Mutating a minibinder against a HigA family antidote protein

The starting design was a 69-residue minibinder that lay with its second helix along the target, a HigA family addiction module antidote protein from Methylobacterium. All structures and binding changes described here were computed, not measured.

Target: MSAGYTLAKPFHPGGFVRRKILEPRNLTIMGAAALLGVTRQGFSEFLNERASLTVDMAFHIEKAFGFNAEALMDMQTRYDLAILRHRDRMAQMQLVAKNERQASKATGTVRPAGVRRSAA

Starting design: SRRRRIIIAILRIGKLIVKRMIARLKNGGNSSGRTKARIRKLEAALLTLEYKEEMEEEEAEEEEEEEEQ

This is the structural model for those sequences.
Amino acid sequence: MSAGYTLAKPFHPGGFVRRKILEPRNLTIMGAAALLGVTRQGFSEFLNERASLTVDMAFHIEKAFGFNAEALMDMQTRYDLAILRHRDRMAQMQLVAKNERQASKATGTVRPAGVRRSAA
Amino acid sequence: SRRRRIIIAILRIGKLIVKRMIARLKNGGNSSGRTKARIRKLEAALLTLEYKEEMEEEEAEEEEEEEEQ
């Protein structure tokens, strides 16, 4: 499967639950939320990957479907870290571009040729 | 890597076997509580195989990207 997201290689657990639990069982979001004993709104946000998995939600999913809650939490942690690493990389690229513009404005004879991208 | 592709193939075979076991129990006409509990355990095992397969596929994609660099 080509990932539906270009930034994160790890899957968000919400997508996994939707594809591998709900769809094969023909469960609606409302029906699954009722089985789990959680609100439809909160569960929908999770399934649509707009909210992070909580330990409480992972436990409810394990009780209802038998899937290991720790595996779901690991999946969430990997996803969150991938997002944070991407954001940090983008922020470092912005800082480098700003420094290059300031050096150019000064019209100095020396450019910041030693400024490394994100690794600095 | 070759090892990871072999693992993915084994996981896919395992999924087919578990799916067939579930189908056999459902088609056997036995609706006892013990049979339902066995089906539930097999469904949980299937989910574990799905998870492992997905994780291995993601790691295989990462390895291919690294080798191309």
């Amino acid at each position: 499967m080509s990932a539906g997201y270009t930034l994160a290689k790890p899957f968000h657990p919400g997508g996994f639950v939707r594809r591998k639990i709900l769809e094969p069982r023909n469960l609606t979001i409302m029906g699954a939320a009722a089985l789990l004993g959680v609100t439809r709104q909160g569960f929908s946000e999770f399934l649509n990957e707009r909210a992070s998995l909580t330990v409480d939600m992972a436990f409810h999913i394990e009780k209802a479907f038998g899937f290991n809650a720790e595996a779901l939490m690991d999946m969430q942690t990997r996803y969150d870290l991938a997002i944070l690493r991407h954001r940090d990389r983008m922020a470092q690229m912005q800082l480098v571009a700003k420094n290059e513009r300031q050096a150019s404005k000064a019209t100095g004879t020396v450019r910041p040729a030693g400024v490394r991208r994100s690794a600095a | 890597s070759r090892r990871r592709r072999i693992i993915i193939a084994i996981l896919r075979i395992g999924k087919l076997i578990v799916k067939r076991m579930i189908a056999r129990l459902k088609n056997g006409g036995n609706s006892s509580g013990r049979t339902k509990a066995r089906i539930r355990k097999l469904e949980a095992a299937l989910l574990t195989l799905e998870y492992k397969e997905e994780m291995e596929e993601e790691e295989a994609e990462e390895e291919e990207e690294e080798e191309e660099q």

Binder Leu47 and Tyr51 sat in a hydrophobic patch formed by target Phe16, Ile21, Phe67, Ala71 and Met75, with binder Ala44 against target Gly66. Further along, the binder's glutamates paired with target Arg19, Arg78 and Lys9. Every mutation below is in the binder, and "the parent" means the best design at that point.

1. Arg40Phe+Glu50Asp. Binder Arg40 had no lasting contact, while Glu50 lay against target Phe16 and Lys20. With these mutations, the binder was predicted to hold the target far more firmly, and the variant became the parent. Phe40 covered target Ala64, Phe65 and Gly66, and Asp50 kept the old packing while adding a salt bridge to target Lys20. The newly buried surface, the charge pair or both could explain the gain.

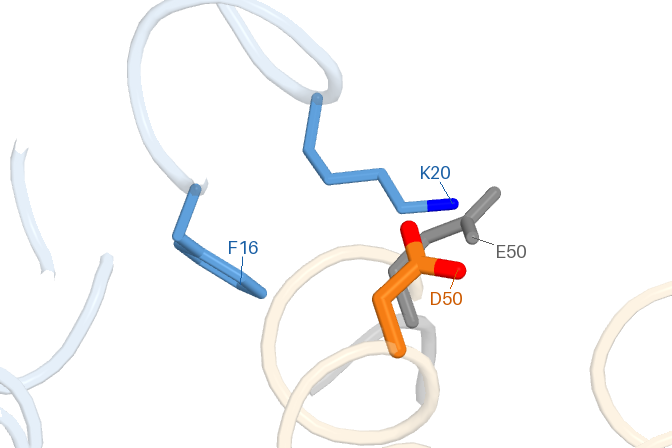
Glu50Asp beside target Phe16 and Lys20, with the old side chain gray, the new one orange and target residues blue. Each close-up shows one of several predicted models, with close polar atoms joined by dashes; the description keeps to bonds found in a majority of the models.

2. Phe40Val+Glu43Gln+Tyr51Phe+Glu54Lys. Phe40 covered the patch around target Phe65, Tyr51 hydrogen-bonded to target Asp74, and Glu43 and Glu54 paired with target Arg25 and Arg19, respectively. The variant was predicted to lose much of the parent's affinity. It had no reliable placement, so the cause is uncertain, but phenylalanine lacks the hydroxyl for that hydrogen bond and neither salt bridge could survive.

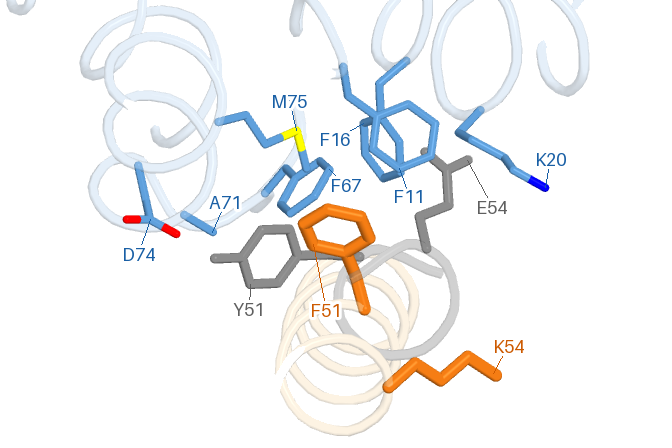
Tyr51Phe+Glu54Lys with target Phe11, Phe16, Phe67 and Asp74.

3. Leu47Val+Thr48Leu+Tyr51Met+Glu54Gln. Leu47 and Tyr51 filled the central hydrophobic patch, Thr48 grazed target Phe67, and Glu54 met target Phe11, Phe16 and Arg19. Here, modelled binding got much worse, and no convincing complex emerged. Shortening residue 47 while removing the ring at 51 may have left the patch poorly filled.

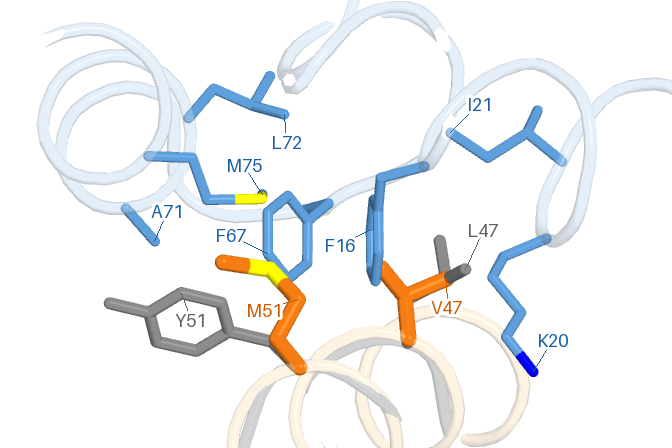
Leu47Val+Tyr51Met laid onto the parent's pose, near target Phe16, Ile21, Phe67 and Met75.

4. Asp50Tyr+Glu54Leu+Met55Tyr+Glu58Tyr. Asp50 and Glu54 formed salt bridges with target Lys20 and Arg19, Met55 touched target Phe11 and Arg78, and Glu58 rested on target Pro10. The computed result was a large loss relative to the parent, with the binding mode unresolved. Three new tyrosines may have crowded the interface, and removing acids may have weakened attraction to this basic surface.

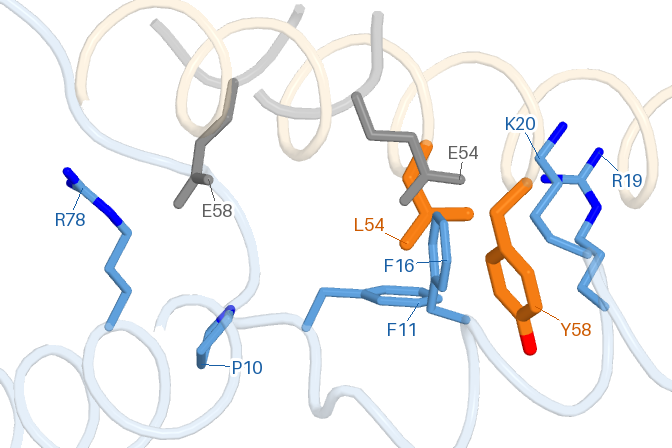
Glu54Leu+Glu58Tyr with target Pro10, Phe11, Arg19 and Arg78.

5. Glu54Asn+Glu58Gln+Glu59Leu+Gln69His. The three glutamates met target Arg19, Pro10 and Arg78, respectively, and the binder's terminal Gln69 brushed target Ser2 and Gly4. The model suggested that these mutations greatly hindered recognition. There was no dependable structure to inspect, though lost negative charge was again a possible cause.

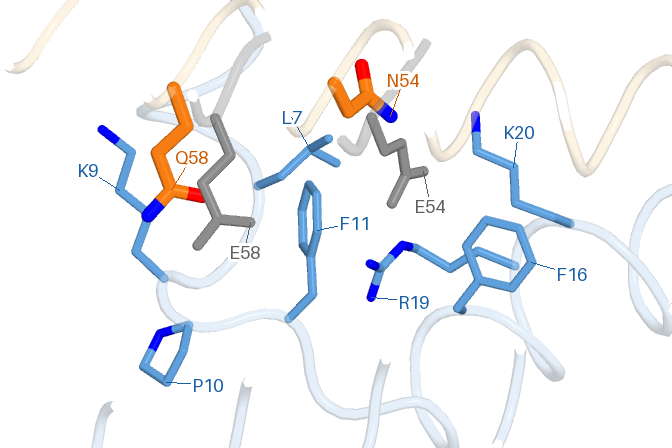
Glu54Asn+Glu58Gln with target Pro10, Phe11, Phe16 and Arg19.

6. Phe40Gln+Glu58Met+Glu62Asp+Glu65Asp. Phe40 lay over target Ala64 to Gly66, Glu58 touched target Pro10, Glu65 touched target Gly4, and Glu62 had no regular partner. This form was predicted to perform far worse than the parent. Met58 reached target Phe11, but Gln40, Asp62 and Asp65 made no persistent contact, and binder Glu59 lost its salt bridge to target Arg78. Losing the aromatic packing at 40 was a likely contributor, although it was not tested alone.

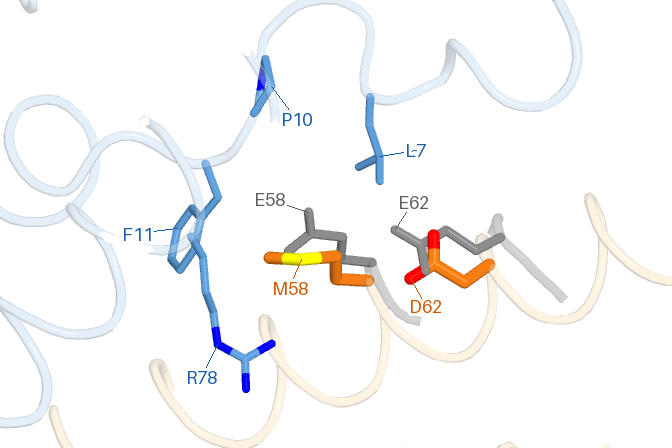
Glu58Met+Glu62Asp with target Leu7, Pro10, Phe11 and Arg78.

7. Glu54Val+Met55Leu+Glu61Gln+Glu62Val. Glu54 lay on target Phe11 and Phe16 while pairing with Arg19, and Met55 touched target Phe11 and Arg78. Binder Glu61 and Glu62 had no stable partners. With these mutations, the binder was predicted to hold the target more firmly, and all four were carried forward. Val54 stayed on both rings without the salt bridge, and Leu55 kept target Arg78. Gln61 touched target Ala8 and hydrogen-bonded to the backbone of target Lys9, while binder Glu58 left target Pro10 to bond with the Phe11 backbone. The Arg19 pairing was thus dispensable here, perhaps because valine suited the aromatic surface and the new hydrogen bonds secured the target's loop.

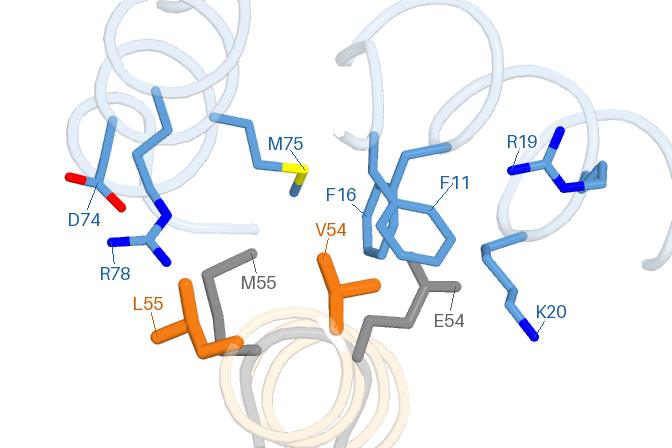
Glu54Val+Met55Leu with target Phe11, Phe16, Arg19 and Arg78.

8. Leu47Ile+Asp50Glu+Glu58Val+Gln61Gly. Leu47 touched target Phe16, Lys20, Ile21 and Phe67, and Asp50 paired with target Lys20. Glu58 and Gln61 held the loop backbone, with Glu58 also bridging to target Arg78. The variant was predicted to keep about the same affinity, so the parent stayed. Ile47 remained in the patch and Glu50 kept the salt bridge, but Val58 only skimmed target Phe11 and Gly61 lost contact. Closer packing of binder Thr48 on target Phe67 may have helped offset the missing hydrogen bonds.

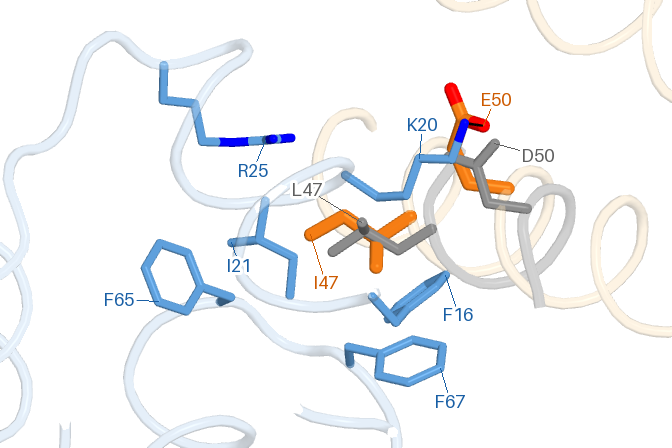
Leu47Ile+Asp50Glu with target Phe16, Lys20, Ile21, Arg25 and Phe67.

9. Ala44Phe+Leu47His. Ala44 sat against target Gly66, next to binder Leu47 in the hydrophobic patch. For this pair, predicted binding got much worse, and the binder could not be placed with confidence. A phenyl ring probably had too little room so near the target backbone, and polar histidine may have been a poor substitute for leucine.

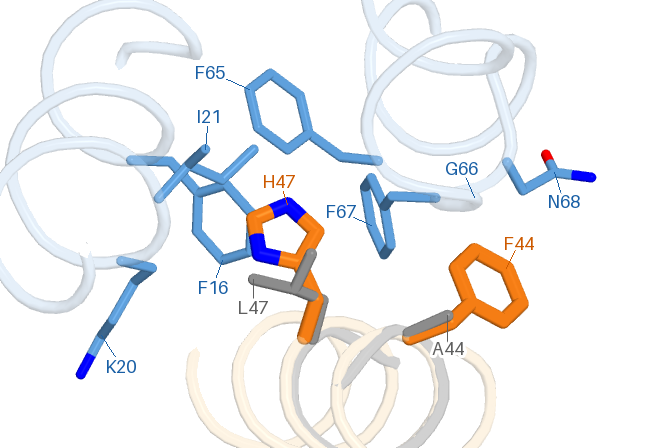
Ala44Phe+Leu47His laid onto the parent's pose, near target Phe16, Ile21, Gly66 and Phe67.

10. Phe40Leu+Tyr51Ser. Phe40 covered target Ala64 to Gly66, while Tyr51 lay against target Phe67, Ala71 and Met75 and hydrogen-bonded to Asp74. The modelled result was a large loss relative to the parent, without a trustworthy pose. Serine is far too small to fill the space of a tyrosine, which made it a natural suspect, but the ring at 40 was removed too.

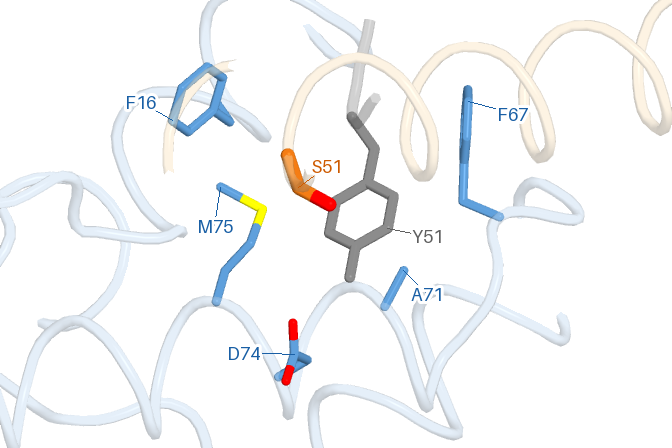
Tyr51Ser with target Phe16, Phe67, Ala71, Asp74 and Met75.

11. Leu47Ala+Tyr51Met+Val54Ile+Glu64Gln. Leu47 and Tyr51 occupied the central patch, Val54 touched target Phe11 and Phe16, and Glu64 had no consistent contact. The model suggested that this set strongly hindered recognition. Ala47 retained only target Phe67. Met51 reached target Phe16, Ala71, Leu72 and Met75 but made no hydrogen bond to Asp74. Ile54 kept both rings, Gln64 stayed unengaged, and binder Gln61 lost its backbone bond. Thinner packing at 47 and the lost hydrogen bonds were the likeliest causes.

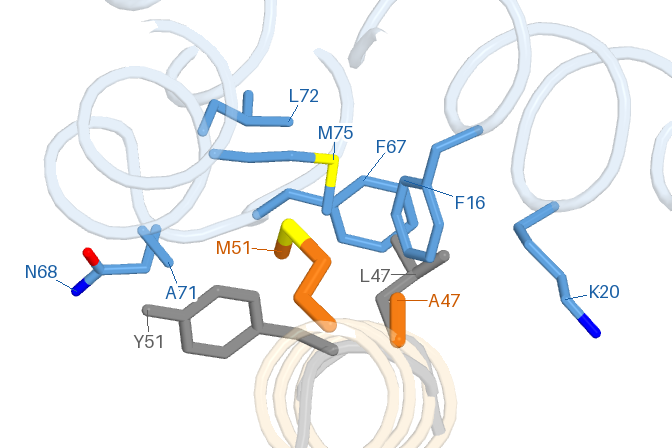
Leu47Ala+Tyr51Met with target Phe16, Phe67, Ala71, Leu72 and Met75.

12. Ala44Trp+Tyr51Met. Ala44 faced target Gly66, and Tyr51 combined hydrophobic packing with its bond to target Asp74. This form was predicted to perform far worse than the parent, and it had no well-defined binding mode. Tryptophan plausibly pushed the helix away from the target, while methionine could supply neither a ring nor a hydroxyl.

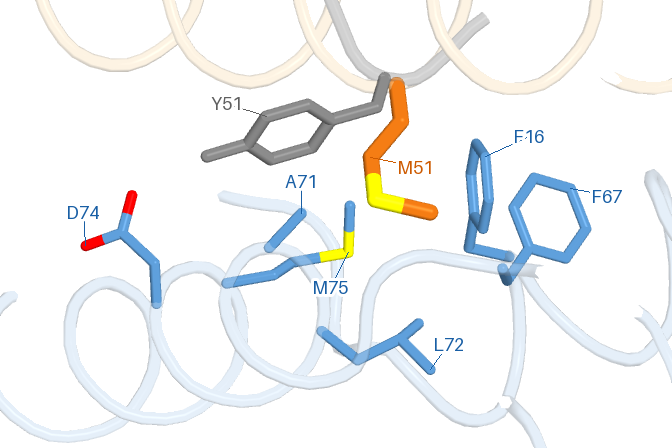
Tyr51Met with target Phe67, Ala71, Asp74 and Met75.

13. Ser32Gly+Glu43Arg+Glu57Ile+Glu65Ala. Ser32, in a binder loop, had no lasting target contact. Glu43 paired with target Arg25, Glu57 lay on target Phe11, and Glu65 grazed target Ala8. With these mutations, the binder was predicted to grip the target more firmly, and the variant became the parent. Arg43 lay against target Arg25 despite their like charges, Ile57 kept target Phe11, Ala65 brushed target Ala3, and Gly32 stayed out of contact. Binder Glu58 gained target Leu7, while Glu59 lost its bridge to target Arg78. Isoleucine may have suited the aromatic ring better than glutamate, but the contacts did not clearly explain the gain.

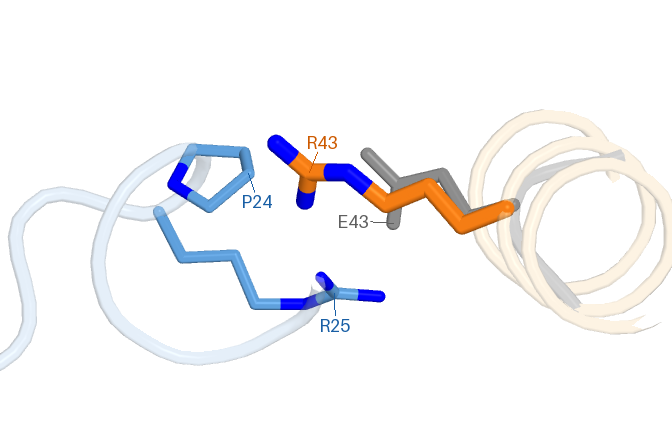
Glu43Arg with target Pro24 and Arg25.

14. Ala44Leu+Asp50Gly+Tyr51Leu+Leu55His. The old residues' partners included target Gly66, Lys20, Asp74 and Arg78, in that order. The variant was expected to lose a great deal of affinity, and its position on the target was uncertain. Possible causes included crowding at 44, lost polar bonds at 50 and 51, and a helix loosened by glycine.

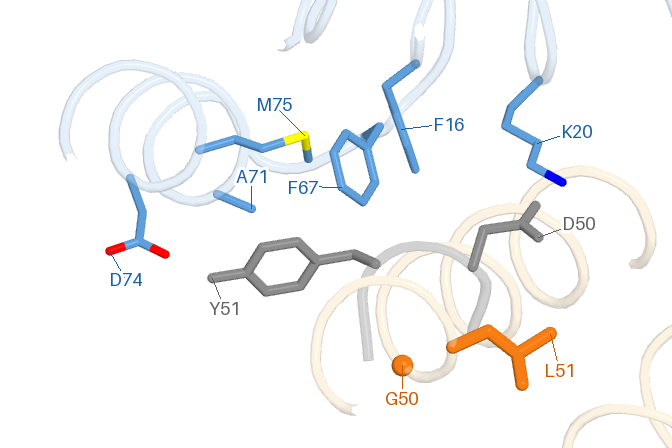
Asp50Gly+Tyr51Leu laid onto the parent's pose, near target Phe16, Lys20, Phe67 and Asp74.

15. Arg43Lys+Thr48Ser+Asp50Glu+Gln61Glu. Arg43 lay on target Arg25, Thr48 grazed target Phe67, Asp50 paired with target Lys20, and Gln61 bonded to the backbone of target Ala8 and Lys9. Computed binding got much worse. Lys43, Ser48 and Glu50 preserved the old contacts, but Glu61 only skimmed target Lys9, and binder Glu58 lost target Leu7. Glutamate lacks glutamine's hydrogen bond donor, which may have released the loop. That is at most a partial explanation, since variant 8 lost Gln61 at no net cost.

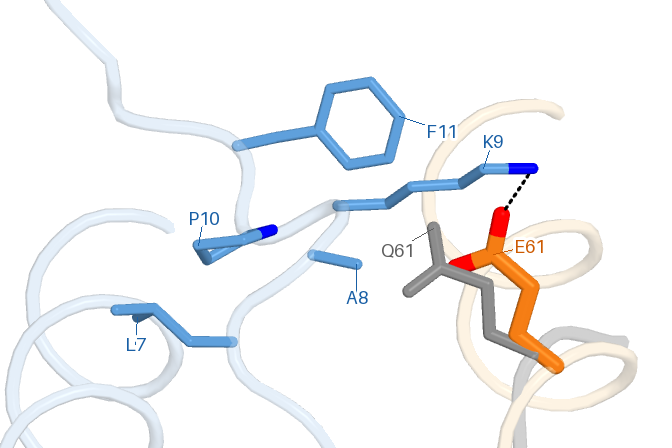
Gln61Glu with target Leu7, Ala8, Lys9, Pro10 and Phe11.

16. Ala44Val+Leu47Ala+Val62Leu+Glu66Phe. Ala44 touched target Gly66 and Leu47 filled the central patch. Val62 lightly contacted target Gly4 and Leu7, and Glu66 brushed target Gly4. The predicted result was a large loss relative to the parent, with no credible docked arrangement. Extra bulk at 44 and a cavity at 47 probably mattered more than the peripheral mutations.

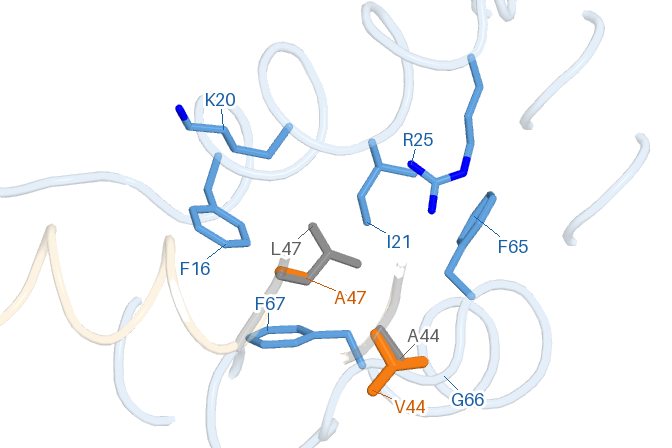
Ala44Val+Leu47Ala laid onto the parent's pose, near target Phe16, Ile21, Gly66 and Phe67.

The best design overall was variant 13, with a confidently modelled interface and far better predicted binding than the start. It carried Arg40Phe+Glu50Asp, Glu54Val+Met55Leu+Glu61Gln+Glu62Val and Ser32Gly+Glu43Arg+Glu57Ile+Glu65Ala.

Final design: SRRRRIIIAILRIGKLIVKRMIARLKNGGNSGGRTKARIFKLRAALLTLDYKEVLEIEEAQVEEAEEEQ

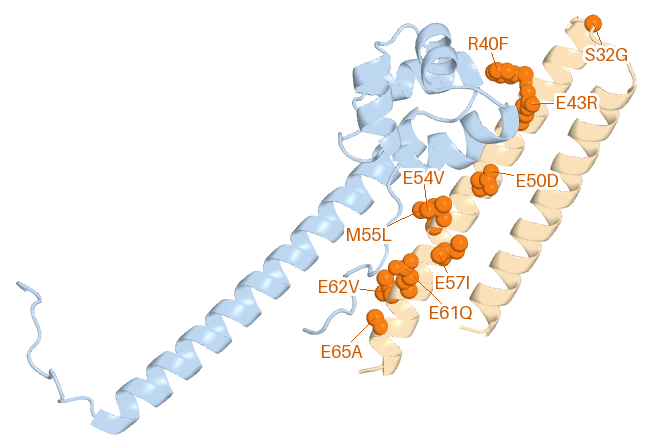
The final complex, with the target pale blue, the binder pale orange and side chains that differ from the start as orange spheres.

For this target, the predictions favored a hydrophobic stripe along the binder's second helix, though grouped mutations make each positional preference an inference. The core was an aromatic Phe40 over target Ala64 to Gly66, a small Ala44 against target Gly66, leucine or isoleucine at 47 among target Phe16, Ile21 and Phe67, and Tyr51 both packing and bonding to target Asp74. Aliphatic Val54 and Ile57 extended the stripe to target Phe11, with Leu55 against target Arg78.

Around that core, the predictions favored an acid at 50 for target Lys20. Binder Glu58 and Gln61 bonded to the target's loop backbone, although one variant matched its parent without them, and salt bridges to target Arg19 and Arg25 were not required. The mutations to avoid are those that recurred in large predicted losses: enlarging Ala44, shrinking Leu47, and replacing Phe40 or Tyr51.